Changes to an antibody Fv against an HTH luxR-type domain-containing protein

The target is an HTH luxR-type domain-containing protein from Candidatus Marinimicrobia.

Target sequence: MLFAFYAVRRWLKLEVERQSQFILSAYKQSIKTKEQADFKSLLSNREIEVLELINSGCSNKIIADKLFISMATVKTHINNIYKILDVKSRREAIEKTSRN

Starting Fv, numbered sequentially along each chain: VH: QVQLLESGGKLVKPGGSLRLSCAASGFTFSDYFMIWIRQAPGKGLEWISYISATGGRAIYADSLMGRFTISRDNAKNSLYLQMNSLRTEDTAVYYCARLGRYYDDYNDESYGIDHWGQGTLVTVSS VL: DIVMTQSPLSLPVTPGEPASISCRSSQSLLYRDGNNYLEWYLQKPGQSPQLLIYLASNRFSGVPDRFSGSGSGTDFTLKISRVEAEDAGVYYCMQSFSDPYTFGGGTKVEIK

In silico complex, binder last:
Amino acid sequence: MLFAFYAVRRWLKLEVERQSQFILSAYKQSIKTKEQADFKSLLSNREIEVLELINSGCSNKIIADKLFISMATVKTHINNIYKILDVKSRREAIEKTSRN
Amino acid sequence: QVQLLESGGKLVKPGGSLRLSCAASGFTFSDYFMIWIRQAPGKGLEWISYISATGGRAIYADSLMGRFTISRDNAKNSLYLQMNSLRTEDTAVYYCARLGRYYDDYNDESYGIDHWGQGTLVTVSS
Amino acid sequence: DIVMTQSPLSLPVTPGEPASISCRSSQSLLYRDGNNYLEWYLQKPGQSPQLLIYLASNRFSGVPDRFSGSGSGTDFTLKISRVEAEDAGVYYCMQSFSDPYTFGGGTKVEIK
Repeated sequence: MLFAFYAVRRWLKLEVERQSQFILSAYKQSIKTKEQADFKSLLSNREIEVLELINSGCSNKIIADKLFISMATVKTHINNIYKILDVKSRREAIEKTSRN
Repeated sequence: QVQLLESGGKLVKPGGSLRLSCAASGFTFSDYFMIWIRQAPGKGLEWISYISATGGRAIYADSLMGRFTISRDNAKNSLYLQMNSLRTEDTAVYYCARLGRYYDDYNDESYGIDHWGQGTLVTVSS
Repeated sequence: DIVMTQSPLSLPVTPGEPASISCRSSQSLLYRDGNNYLEWYLQKPGQSPQLLIYLASNRFSGVPDRFSGSGSGTDFTLKISRVEAEDAGVYYCMQSFSDPYTFGGGTKVEIK
């Protein structure tokens, strides 16, 4: 009887901790998902295309060629993208927006 | 032409506070990360802080965390450094600087502190 | 923090002769994009610093051809092919690979 009570109490404590960790993890994931949706809603369709090509490893020249736009237009899009993402570099833009 | 002009440097007693300003002109200020760098007399350069183009993100050198606050006002083309709890080791010339951005036909990354102000001297002494 | 070590501390040079300045980092500055995040600055006497070289080897706008940067990973070199009187000052390397940005201790180039 006494050992059964201690075993059940210990199991419940572990279960509460496990549920707490799950809830915290789900909350952190929800915040991350919201942040990614927020910046995508602020980008134009063309800026999203440019950002996807950046995440694919394309150079500015390749982006210009693939989208049939000038280098000056690519630079303008990148400047606007970095401003919306609040980043200083291509490295940071990829880190903030890449899926893995 | 890019110009950065610091102001507000003066003699302050230890434990005091001081606000530095930097007036920017000749470029679209709101497009650039801005930086504070200091140089103690006879010593090398020390990075202090930068602030994002929007002002939404600021990073500080670990040794200065909590005492200094970087801010910007994009409507006034101005960068600020609020310095609190000043110490004698904070005595330095403080530079306002711009984080450069370089694009070429093949690559789009350029970094470097491409423009520096003339500096403003802060002296912390009893 | 990434430690940047420069040598020599002082470099007297005869006008017209080459100069070479070394910079070593405590960690690799080579990022997976193939770039080395290292810059070189010159502070002339009584002046603010000015950018010379970015991404280890690219000359900033208006920088004379006699300046060249090289190296990769942890070892970097700034070379001046023919030193001129106006090149006197303190040269700093800086890493922009990670926050906080950190400078080398400086190399004072003096014209003899």

The structures and binding effects described here are a computer model's best guesses, and none has been measured.

1. Q: Heavy-chain Tyr50 rests against target Lys88 and hydrogen-bonds to it, while heavy-chain Ser52 hydrogen-bonds to target Asp86. What do Y50N and S52D do together?
A: They are expected to reduce affinity greatly, so the starting design remains the parent. The mutant cannot be placed reliably on the target. Losing the ring, putting a negative charge beside target Asp86, or both may be responsible.

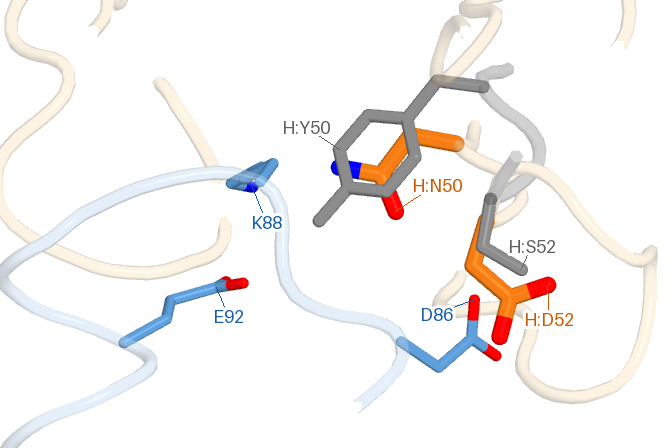
Heavy-chain Y50N and S52D near target Asp86, Lys88 and Glu92, with old side chains gray, new ones orange and target residues blue. Throughout, dashed lines are the polar contacts of just the one model drawn; some don't hold up in repeat predictions, and the text doesn't count them.

2. Q: Heavy-chain Leu99 lies against target Lys88, and the backbone of light-chain Ser96 hydrogen-bonds to target Arg91. How does a mutant with L99I and S96D fare?
A: It is a better predicted binder and becomes the parent. Both contacts persist, and heavy-chain Tyr103 now reaches target Asn60 and Met71. An acid may suit this basic patch, although no salt bridge appears at light-chain Asp96, and either change could contribute.

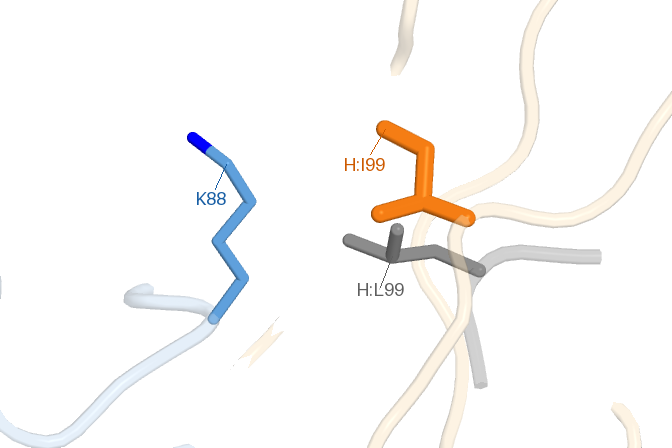
Heavy-chain L99I beside target Lys88.

3. Q: Heavy-chain Phe33 covers target Val87 and Lys88. What happens with F33L?
A: Predicted affinity falls sharply, and the parent stays. No dependable binding arrangement emerges. Leucine is also hydrophobic, which suggests that the size and flat shape of the ring matter here.

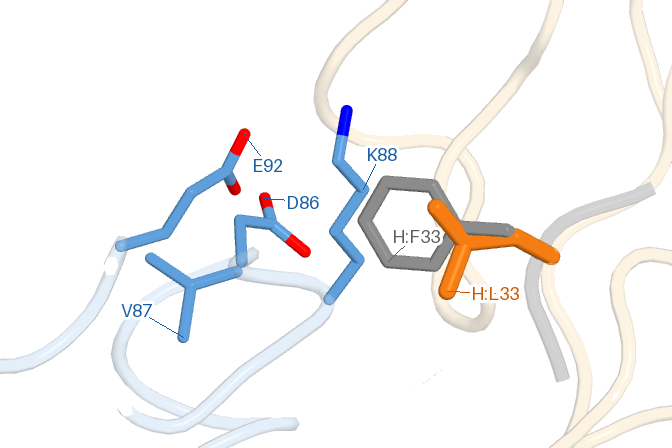
Heavy-chain F33L with target Asp86, Val87, Lys88 and Glu92.

4. Q: Light-chain Asp96 hydrogen-bonds to target Arg91 through its backbone. What is the effect of D96A?
A: The change is expected to reduce affinity and is dropped. Alanine only grazes that arginine. Since serine and aspartate both support the backbone bond, a polar side chain may help position the loop.

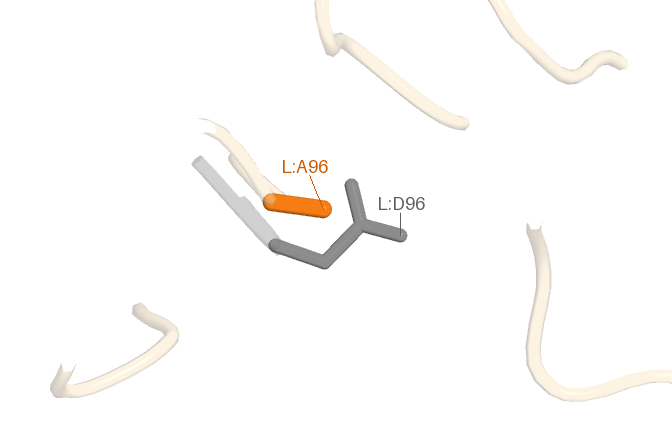
Light-chain D96A, with no target residue near enough to draw.

5. Q: Heavy-chain Phe33 sits on target Val87 and Lys88, while heavy-chain Asp108 touches target Ile78 and Tyr82 and shares a backbone hydrogen bond with Arg90. What follows from F33Y with D108Q?
A: This is a much poorer predicted binder, so the parent is kept. The Fv shifts on the target. The tyrosine retains the ring's contacts and bonds to the backbone of target Asp86, but the glutamine lies against target Lys75 instead of the aspartate's partners. A lost loop anchor is a plausible cause, though the added hydroxyl could also contribute.

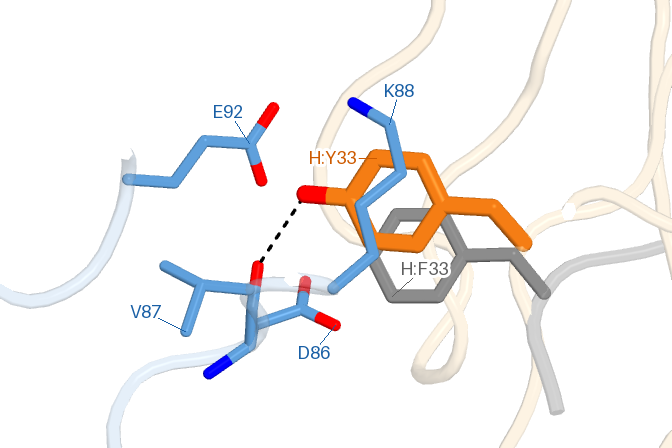
Heavy-chain F33Y with target Asp86, Val87, Lys88 and Glu92.

6. Q: What about heavy-chain F33D and Y106E, where the phenylalanine covers target Val87 and Lys88 and the tyrosine only brushes target Ser59, Asn60 and Arg90?
A: A large loss of affinity is predicted, and neither change is kept. The model finds no trustworthy placement for the Fv. Extra negative charge apparently cannot stand in for the rings, even near basic target residues.

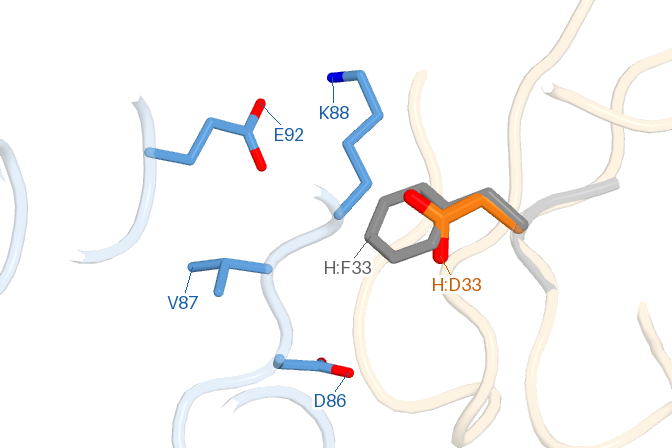
Heavy-chain F33D, with the mutant laid onto the parent's pose, near target Asp86, Val87, Lys88 and Glu92.

7. Q: Heavy-chain Ser52 hydrogen-bonds to target Asp86, and heavy-chain Tyr106 skims target Ser59, Asn60 and Arg90. How do S52R and Y106L compare with the parent?
A: The mutant is a poorer predicted binder and is set aside. The arginine presses on target Asp86 and bonds to its backbone, while the leucine meets target Met71 and Lys75 as the Fv moves. Fitting a long side chain into serine's space may force that movement, but the two changes cannot be separated.

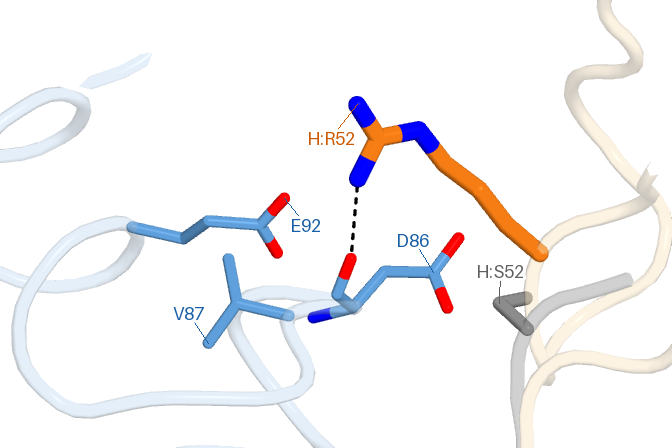
Heavy-chain S52R near target Asp86, Val87 and Glu92.

8. Q: Heavy-chain Ser52 bonds to target Asp86, while heavy-chain Asp105 pairs backbones with target Asn60 and Lys61 and touches Met71. What do S52T and D105N bring?
A: Together they are expected to reduce affinity substantially, leaving the parent in place. Threonine keeps the hydrogen bond and also leans on target Asp86, but asparagine makes no lasting target contact. Release of that loop segment may explain the result, although threonine's extra methyl could also disturb its neighbours.

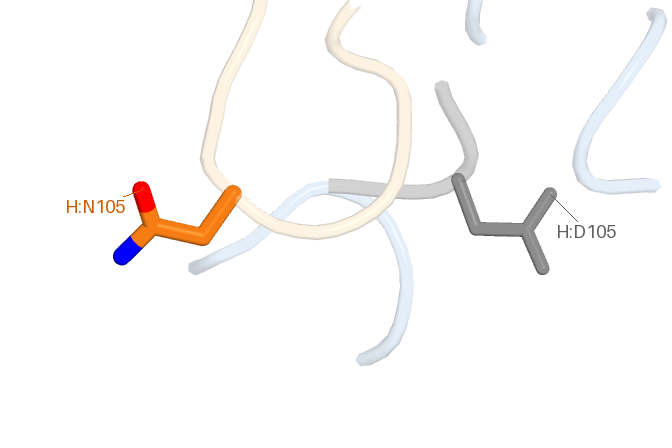
Heavy-chain D105N, with the parent laid onto the new pose and no target residue near enough to draw.

9. Q: Heavy-chain Tyr103 lies against target Asn60, Met71 and Lys75 and hydrogen-bonds to the backbones of the last two. What does Y103F do?
A: It is expected to enhance affinity, and this mutant becomes the parent. Phenylalanine gives up the hydrogen bonds but still touches those residues, along with target Val74 and Ile78. This largely nonpolar helix surface probably accommodates the ring better without its hydroxyl.

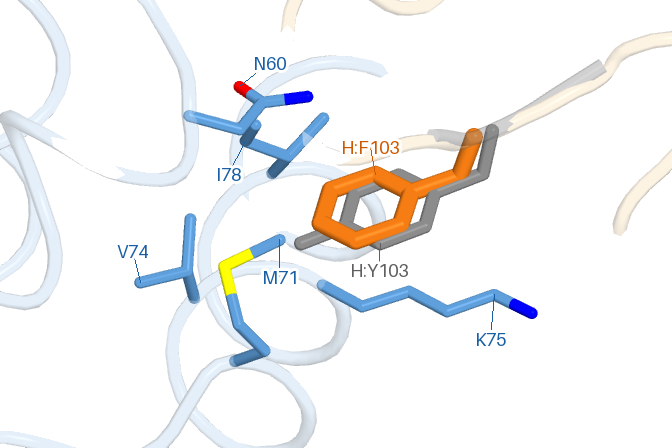
Heavy-chain Y103F among target Asn60, Met71, Val74, Lys75 and Ile78.

10. Q: Heavy-chain Arg57 bonds to the backbone of target Asp86 and forms a salt bridge with target Glu92, close to the target's positive Lys88. How does R57K fare?
A: Predicted affinity is about the same, and the parent is retained. Lysine makes only glancing contact with target Asp86. Less repulsion from target Lys88, plus new contacts by heavy-chain Thr54 and Asp108, may offset the lost bonds.

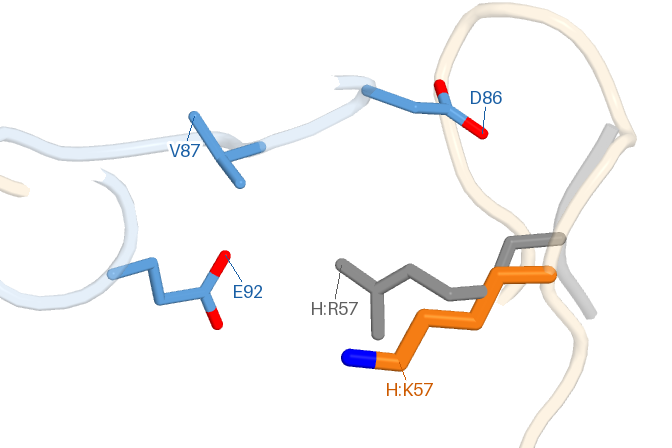
Heavy-chain R57K near target Asp86, Val87 and Glu92.

11. Q: Heavy-chain Tyr50 now only grazes target Lys88 and Glu92, and the backbone of light-chain Phe97 bonds to target Arg91. What comes of Y50F with F97I?
A: The result is a better predicted binder, and both changes are carried forward. Heavy-chain Phe50 still brushes target Lys88, and light-chain Ile97 keeps the backbone bond, so the local contacts do not explain the gain. It may be indirect: heavy-chain Tyr106 and Glu109 gain hydrogen bonds to target Arg90 and Ser89, respectively.

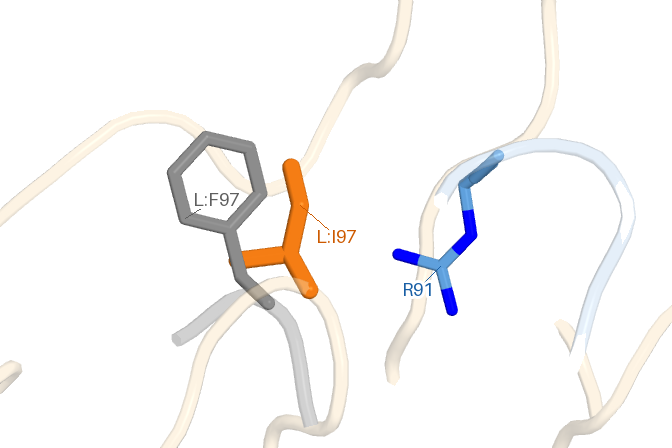
Light-chain F97I beside target Arg91.

12. Q: Heavy-chain Phe33 rests on target Val87 and Lys88, and light-chain Arg32 just reaches target Ile94. What happens when F33L is paired with R32K?
A: Modelled affinity drops steeply, and the parent stands. Leucine touches only target Lys88, the new lysine has no stable target partner, and heavy-chain Ile99 loses contact with target Lys88. Given mutant 3, removing the ring is the likelier cause.

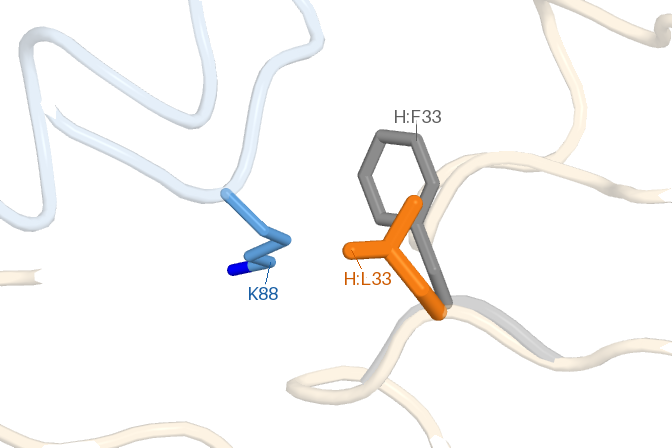
Heavy-chain F33L beside target Lys88, with the parent laid onto the new pose.

13. Q: Heavy-chain Arg101 hydrogen-bonds to target Asn79 and leans on target Tyr82, while light-chain Tyr31 lies against target Arg91. What is the effect of R101K and Y31H?
A: The pair is expected to reduce affinity and is not adopted. Histidine preserves the contact with target Arg91, but lysine scarcely reaches target Asn79 and leaves Tyr82. Arginine's broad guanidinium group may be needed to serve both partners, though neither change is tested alone.

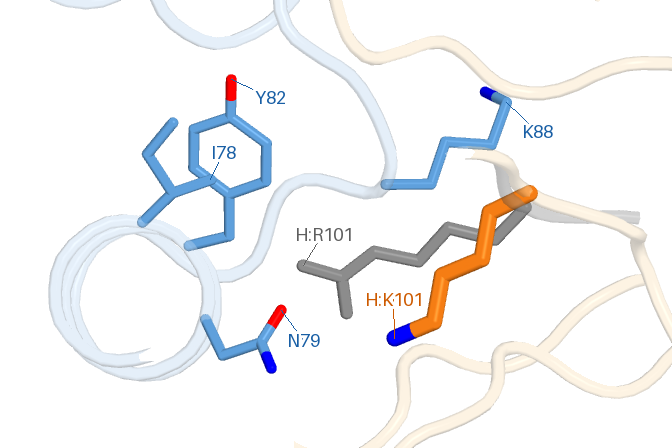
Heavy-chain R101K with target Ile78, Asn79, Tyr82 and Lys88.

14. Q: The backbone of heavy-chain Tyr106 bonds to target Arg90, and heavy-chain Asn107 hydrogen-bonds to target Asn60 and Arg90. Where do Y106S and N107D lead?
A: They give a far poorer predicted binder, so the parent is unchanged. The Fv shifts, serine has no consistent target contact, and aspartate merely skims target Lys75. The original residues probably help shape the loop so that it can bridge target Asn60 and Arg90.

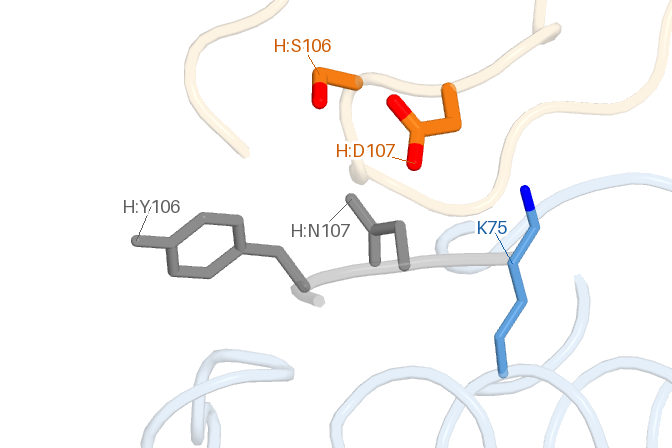
Heavy-chain Y106S and N107D near target Lys75, with the parent laid onto the new pose.

15. Q: Light-chain Tyr101 sits against target Lys88. What does Y101R do?
A: It is expected to reduce affinity greatly and is discarded. The arginine lands near target Lys88 and Arg91, probably trading a useful ring contact for repulsion between positive charges.

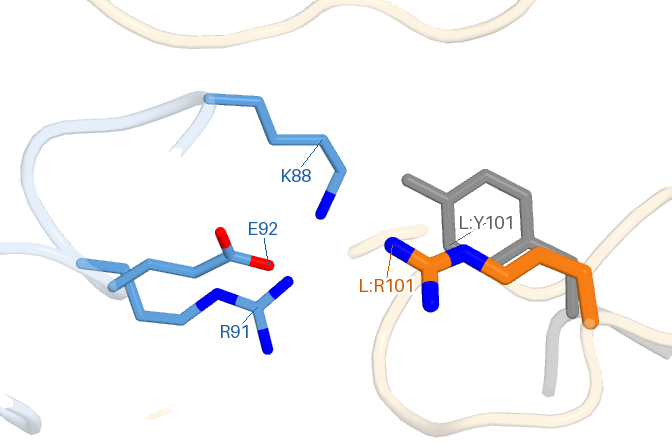
Light-chain Y101R near target Lys88, Arg91 and Glu92.

The best design overall is mutant 11, carrying heavy-chain Y50F, L99I and Y103F with light-chain S96D and F97I. It is a far better predicted binder than the starting Fv, and its interface is modelled with confidence.

Final sequence: VH: QVQLLESGGKLVKPGGSLRLSCAASGFTFSDYFMIWIRQAPGKGLEWISFISATGGRAIYADSLMGRFTISRDNAKNSLYLQMNSLRTEDTAVYYCARIGRYFDDYNDESYGIDHWGQGTLVTVSS VL: DIVMTQSPLSLPVTPGEPASISCRSSQSLLYRDGNNYLEWYLQKPGQSPQLLIYLASNRFSGVPDRFSGSGSGTDFTLKISRVEAEDAGVYYCMQDISDPYTFGGGTKVEIK

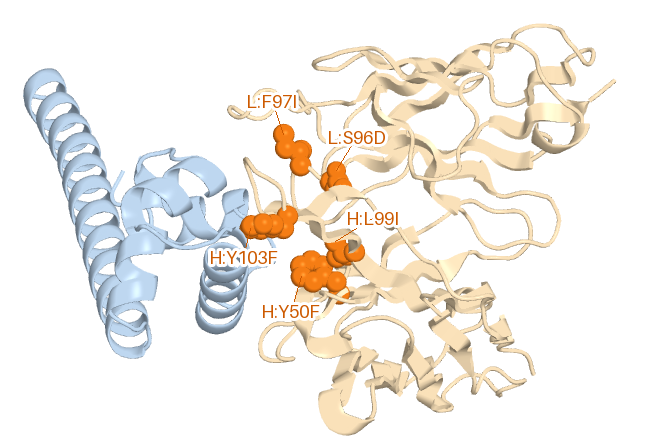
The whole final complex, with the target pale blue, the binder pale orange and side chains that differ from the start as orange spheres.

Against this target, the predictions favor phenylalanine at two heavy-chain positions: 33, over target Val87 and Lys88, and 103, against target Met71 and Lys75. They also favor keeping heavy-chain Asp105 through Asp108, which grip target Asn60, Lys61, Tyr82 and Arg90 largely through backbone bonds. A small serine at heavy-chain 52 appears to suit target Asp86, as does arginine at heavy-chain 101 for target Asn79 and Tyr82. Apart from the two phenylalanines, these preferences rest on paired changes.

Around target Lys88 and Arg91, the predictions favor a polar residue such as aspartate at light-chain 96 and tyrosine at light-chain 101, with isoleucine fitting at heavy-chain 99 and light-chain 97. They argue against removing the ring at heavy-chain 33, crowding target Asp86, disturbing the heavy-chain loop's backbone bonds, or adding positive charge beside target Lys88 and Arg91.